# Substitutions in an antibody Fv against PspE

An isoleucine at the start of a helix, just past a histidine-serine-glycine loop, marks the site on the bacterial thiosulfate sulfurtransferase PspE where this antibody Fv sits. Every structure and binding effect described here is computed, not measured.

Target sequence: MGLFTLLHSTDINAGVAKYTKTNGAVLLDVRTVEEYRDGHIEGSINLPLDRITAIENTVKDKNTPLFVHCHSGIRSGQAVSYLKRKGYTKIENIGGIKSYGGKVVRS

Starting Fv: VH: EVQLVQSGAEVKKPGASVKVSCKASGYTFTSYTIHWVRQAPGQGLEWIGGILLFIDEQIYRRKFQGRVTMTADTSTSTVYMELSSLRSEDTAVYYCARDNHYAFAYWGQGTLVTVSS VL: DVQVTQSPSSLSASVGDRVTITCRSSQSLLDSNIAYELSWYLHKPGKAPQLLIYEVSNRASGVPDRFSGSGSGTDFTLTISSLQPEDFATYYCMQLTDNSSTFGQGTKVEIK

Computed backbone of the complex, before any changes:
């Protein structure tokens, strides 16, 4: 019962599945450049949390659906809170890549 | 190497304020959160709050909301914690710590604040 | 606020003993919409706390392999497989979220 509530909010496997079904969506990885290079979800865009204020250069349309993740979900929670205050209207924290069961690539 | 160096011990009277500094070095100052943790005599560790330097925002434990202010000076890579309306129960060693996004790996040496009449 | 409770509050043990300390969150991860991390710290008088375990089960750099962490949901465990003289200290778990951090009350490990 509580598991389904938590999985609904921070289950990255469900979140990536929703991303793939959402037209025009962006999969945003807020980990460091080094973490991203060492392994990331294919098709994701890296915008490290300490550069999150540059979002307007990367995702200009504030109605763009954003699926935000990091290592554990902590940094992505902070990013989502900030981006909501900056007017991004379709944004979700999907949790951490450490729990991702799908394909991870290197760059 | 990452270092956090805190200001020296303080003695204060009840009702006063104290401002403790934490100077960071060895990393990109604005990329991490700095937290403050205290330990009163005979007590456990108690989280006070943190400052998210990359967006200049603070999070405070509800118990301290209204009495604590955390600020930073990026030109000196220094974080400050100010605690007002001091009581004797605020006597503690105050630590700053940097999170690594999952845990507090780096700690300052601690600053003893004594509140006595 | 989420409460994090350690058990026991203190224990006495001999060198070579296996020691187990538990950490319990008052709110299940399964009931929460917020991801969090759990870590363990060692604290000795006159020193800053030292990170032992991060992300439930990962040893920090330089931490001996006699220390291990496990758990999920609301219940987490730190185990010292064979207690050494330097391990007599107070141990804390900590839960970190995107907007909070909570320490357990601590477990003092004393020599029997």

Numbering is sequential along each chain. Binder residues are labelled heavy or light, and all others belong to the target.

That isoleucine, I74, initially lies against light E37, light L96 and light D98. Nearby, light E37 forms a salt bridge with K98, and light E55 a hydrogen bond with H71. The heavy chain covers L49 and D50, along with the helical residues R75, Q78, Y82 and R85. Each step is compared with the baseline, the best design so far.

## 1. Light A35S + D98W

Light A35S + D98W gives a predicted gain. In CDR-L1, the serine keeps the contact with G73 and adds a hydrogen bond to the S72 backbone. In CDR-L3, tryptophan retains the aspartate's contacts and extends the packing to Q78 and S81, plausibly because G77 leaves room for a broad ring against the helix. Either substitution may contribute, and both enter the baseline.

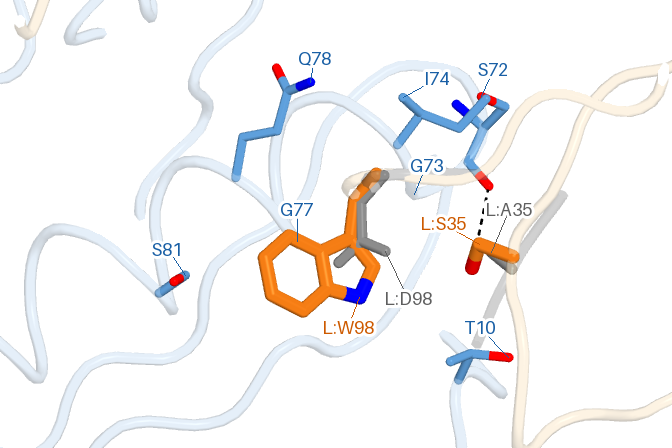
Light A35S + D98W beside S72, G73, G77, Q78 and S81, with old side chains gray, new ones orange and target residues blue. In every panel, a dashed line is a polar contact in that particular model; the description keeps to bonds found in a majority of the models.

## 2. Light S35A + Y36F

With light S35A + Y36F, computed binding is essentially level. Alanine gives up the hydrogen bond to S72, while phenylalanine grazes I74 as tyrosine does. The serine's bond therefore seems to matter little, unless the second substitution offsets its loss. The baseline stands.

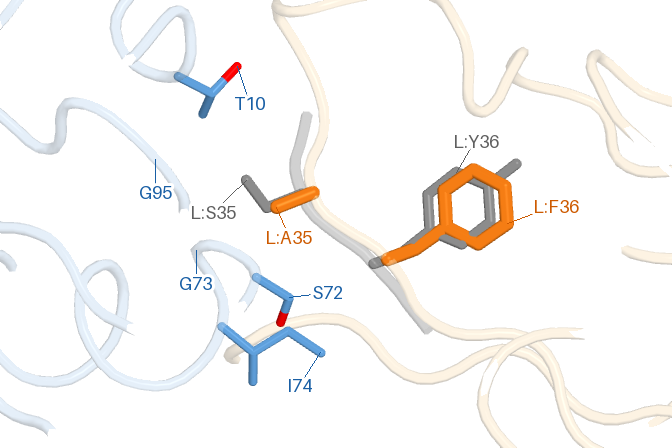
Light S35A + Y36F near S72, G73 and I74.

## 3. Heavy H101N + light E37V

Heavy H101N + light E37V brings a large predicted loss and is discarded. In the baseline, the CDR-H3 histidine rests on R75, and the CDR-L1 glutamate contacts S72, I74 and K98. Valine cannot form the K98 salt bridge, a possible cause, but the variant cannot be placed reliably enough to tell.

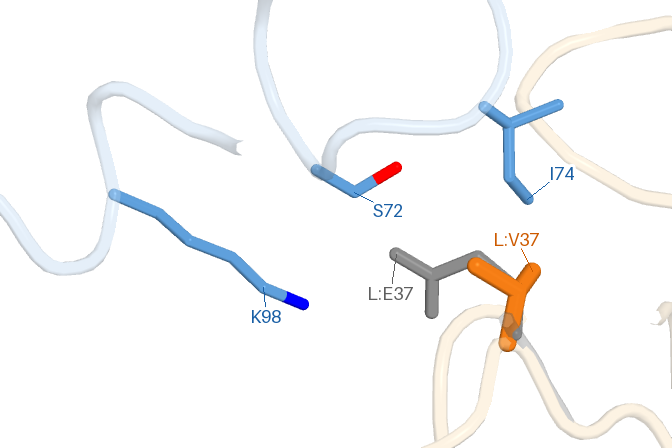
Light E37V, overlaid on the baseline pose, with S72, I74 and K98.

## 4. Heavy I55P + E57D

Computed binding goes down sharply with heavy I55P + E57D, so neither is kept. These CDR-H2 positions normally supply packing against Y82 and a salt bridge to R85. Proline may distort the loop, and the shorter aspartate may fall short of the arginine, though no dependable pose supports either inference.

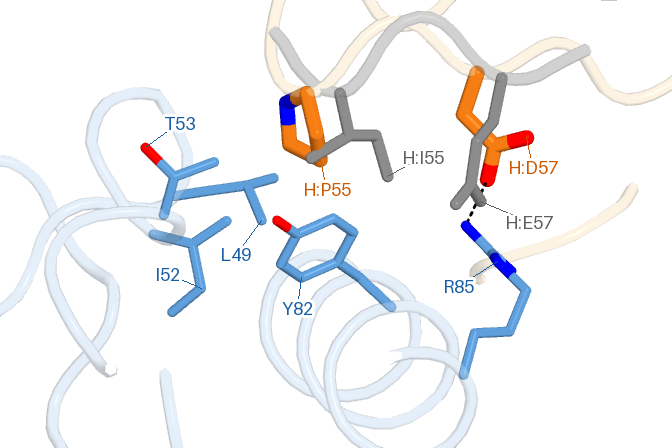
Heavy I55P + E57D near L49, Y82 and R85.

## 5. Heavy S31N + E57V

Heavy S31N + E57V is far less likely to bind, by the model, and is dropped. The original CDR-H1 serine hydrogen-bonds to D50, and the glutamate pairs with R85, which uncharged valine cannot do. The new contacts are uncertain, and either substitution could be responsible.

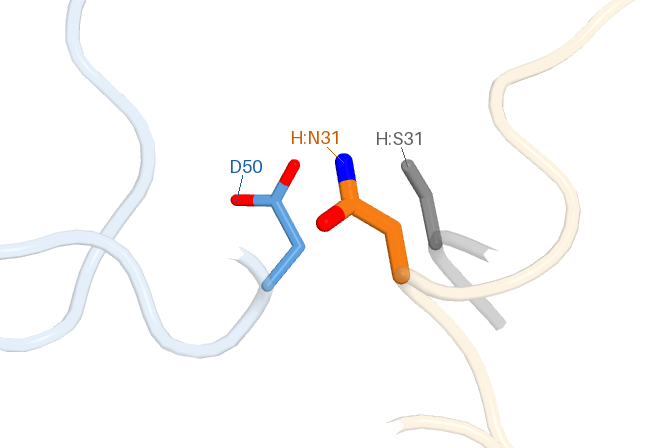
Heavy S31N beside D50.

## 6. Light I34L + E55L

Light I34L + E55L produces a large predicted loss, leaving the baseline as it is. The isoleucine only brushes T10, whereas the CDR-L2 glutamate hydrogen-bonds to H71. A leucine side chain offers that histidine no polar partner, but without a trustworthy pose this explanation stays tentative.

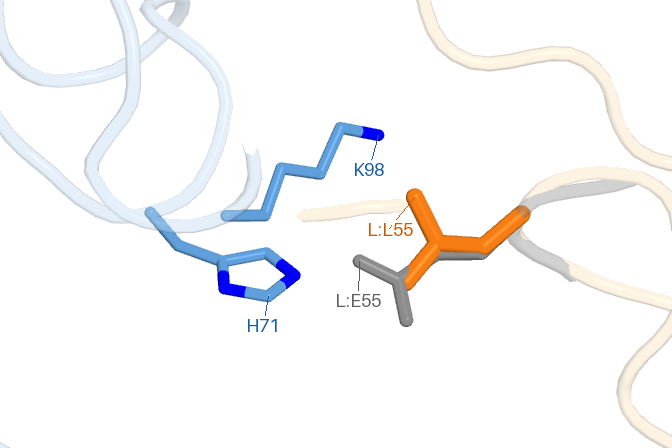
Light E55L, overlaid on the baseline pose, with H71 and K98.

## 7. Heavy F54I + light N33S

After heavy F54I + light N33S, computed binding goes down, and the pair is set aside. Isoleucine still lies against L49 and D50, and light S33 makes a backbone hydrogen bond to T10 where asparagine has only faint contact. The pose shifts, however. New hydrogen bonds reach S81 and R85, while the heavy E57 salt bridge and the light W98 backbone bond to Q78 disappear, apparently an unfavorable exchange.

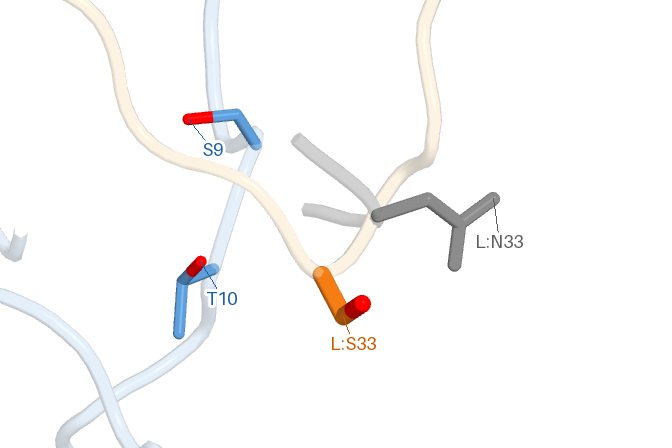
Light N33S with S9 and T10, the earlier binder overlaid on the new pose.

## 8. Heavy T33I + Y102D

Heavy T33I + Y102D makes the Fv more likely to bind, by the model. In CDR-H3, the tyrosine's contact with H71 gives way to an aspartate that hydrogen-bonds to S72 and lies against I74. A compact acceptor may suit this polar loop better than a ring. Heavy I33 also gains a glancing contact with Q78, so the credit cannot be assigned. Both carry forward.

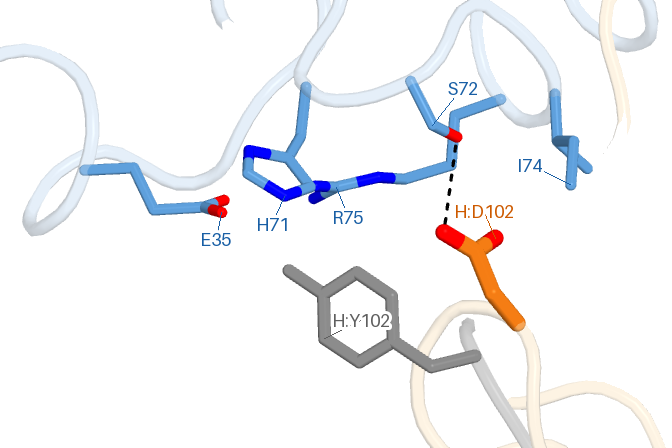
Heavy Y102D among H71, S72, I74 and R75.

## 9. Light I34V

Light I34V leaves predicted binding about the same and is not adopted. Both side chains merely skim T10, suggesting that the extra methyl group does little at this edge of the site. Heavy D102 loses its packing against I74 at no evident cost.

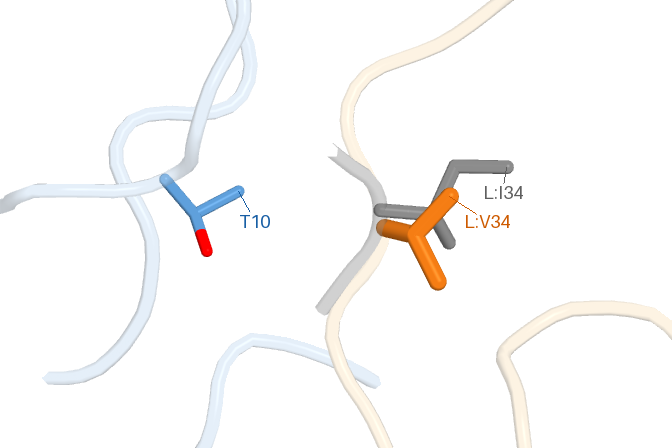
Light I34V beside T10.

## 10. Light L96G

A large predicted loss follows light L96G, and the baseline holds. Leucine sits against I74, whereas glycine hardly reaches it, and the pose moves. Glycine both removes bulk and frees the backbone, so the cost may lie in a poorly supported CDR-L3 more than in that particular contact.

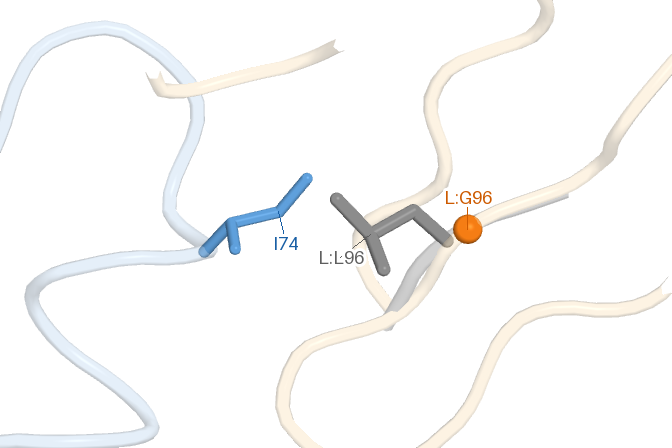
Light L96G beside I74.

## 11. Heavy H101E + light W98E

Heavy H101E + light W98E sends computed binding steeply down and is rejected. The Fv repositions: heavy E101 meets H71 instead of R75, and light E98 leaves G77, Q78 and S81 for packing and a backbone hydrogen bond with F4. Glutamate probably replaces the broad tryptophan ring poorly, although the two effects are not separated.

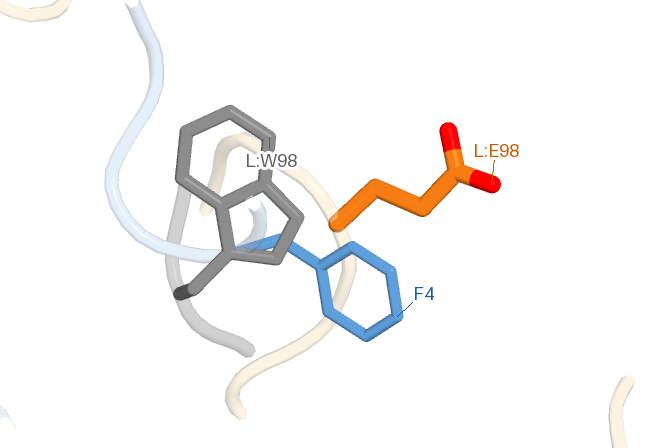
Light W98E with F4, the earlier binder overlaid on the new pose.

## 12. Heavy S31T + light L30A

The model rates heavy S31T + light L30A less likely to bind, so both are left behind. Threonine stays against D50 but lacks the serine's hydrogen bond, perhaps because its methyl group turns the hydroxyl away. Light position 30 has no steady target contact in either form, though it could influence loop shape.

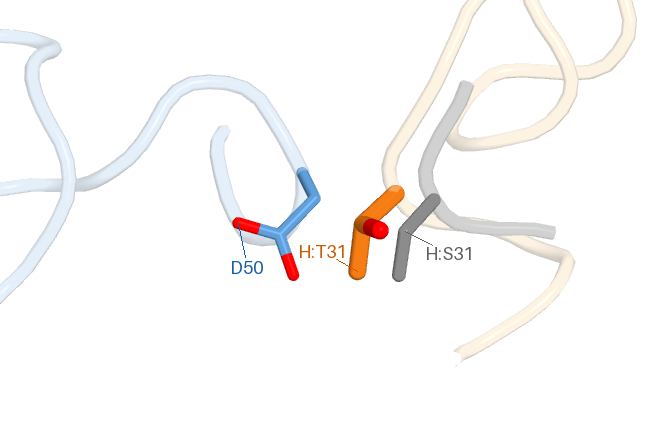
Heavy S31T beside D50.

## 13. Light L96R

Computed binding goes up with light L96R, which joins the baseline. Arginine only grazes I74 and Q78, replacing leucine's firmer contact with I74, and heavy D102 also loses its packing there. The contacts do not explain the gain. Together with step 10, it suggests that this position benefits from a substantial side chain, which need not be hydrophobic.

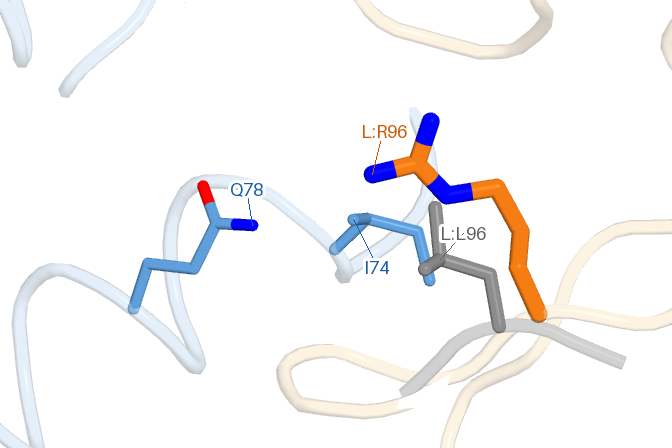
Light L96R near I74 and Q78.

## 14. Heavy F54Y + light I34G

Heavy F54Y + light I34G results in a large predicted loss and is not retained. Tyrosine preserves the packing against L49 and D50 and adds a hydrogen bond to Q78, while glycine remains marginal, near S9 and T10. These contacts offer no clear cause. A looser CDR-L1 or the cost of burying a hydroxyl might be responsible.

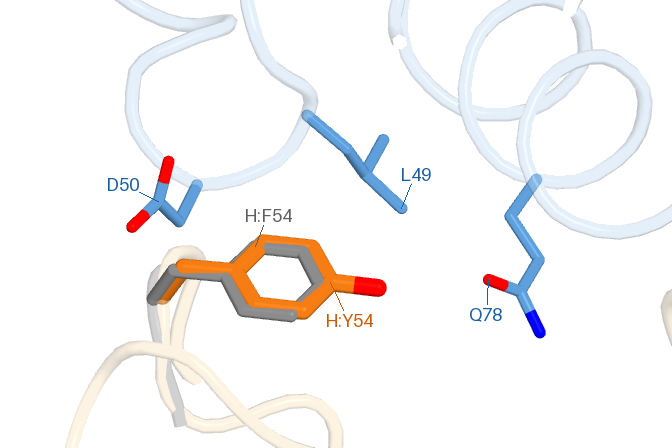
Heavy F54Y with L49, D50 and Q78.

## 15. Light E37W + W98N

With light E37W + W98N, the Fv is much less likely to bind, by the model, and the baseline is unchanged. A bulky neutral ring replaces the acid paired with K98, and a small amide replaces the ring covering G77, Q78 and S81. Either could be costly, but the variant's placement is too uncertain to show new contacts.

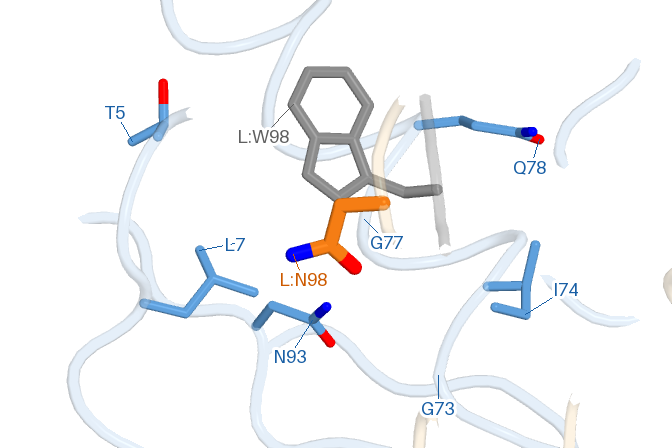
Light W98N, overlaid on the baseline pose, near I74, G77 and Q78.

## 16. Heavy I55H

Heavy I55H lowers computed binding greatly and is discarded. Histidine contacts Y82 just as isoleucine does, so proximity alone does not account for the result. The aromatic surface probably favors a branched, nonpolar partner over a polar ring.

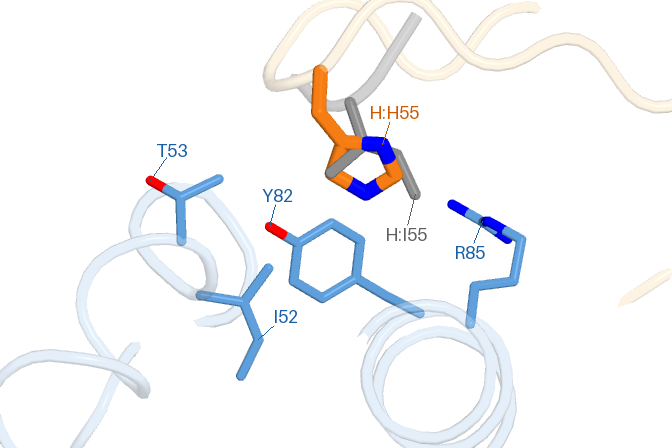
Heavy I55H near I52, T53, Y82 and R85.

## The resulting design

The best design is the baseline from step 13, carrying heavy T33I + Y102D and light A35S + L96R + D98W. It shows a large predicted gain over the start, with moderate confidence in the modelled interface.

Final Fv: VH: EVQLVQSGAEVKKPGASVKVSCKASGYTFTSYIIHWVRQAPGQGLEWIGGILLFIDEQIYRRKFQGRVTMTADTSTSTVYMELSSLRSEDTAVYYCARDNHDAFAYWGQGTLVTVSS VL: DVQVTQSPSSLSASVGDRVTITCRSSQSLLDSNISYELSWYLHKPGKAPQLLIYEVSNRASGVPDRFSGSGSGTDFTLTISSLQPEDFATYYCMQRTWNSSTFGQGTKVEIK

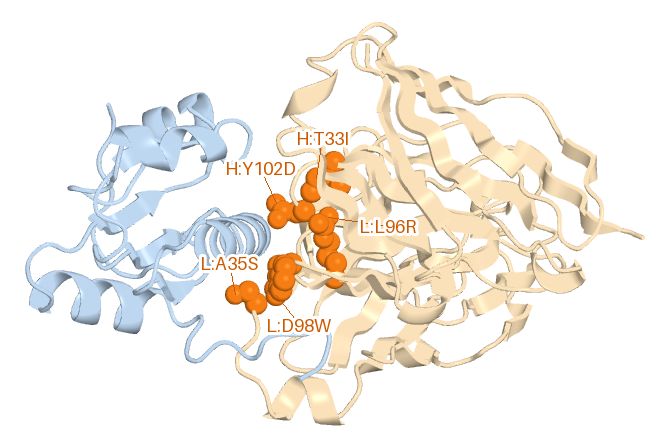
The final complex, with PspE pale blue, the Fv pale orange and side chains that differ from the start as orange spheres.

## What PspE wants from a binder

The predictions favor acidic side chains facing the target's basic and polar groups: heavy E57 at R85, light E37 at K98, light E55 at H71 and heavy D102 at S72. They also favor a small hydroxyl donor, heavy S31, at D50.

For packing, the preferred arrangement has a broad ring, light W98, across G77, Q78 and S81, with heavy F54 against L49 and D50, heavy H101 against R75 and nonpolar heavy I55 against Y82. At light position 96, arginine fares best of the residues tried. Most of these preferences are inferred from paired substitutions, and only those at heavy 55 and light 96 are isolated.

The predictions disfavor glycine at light 96, histidine at heavy 55, and combinations that remove or shorten the interface glutamates or replace light W98. An added hydrogen bond is not enough reason to keep a substitution, since new bonds accompany predicted losses as well as gains.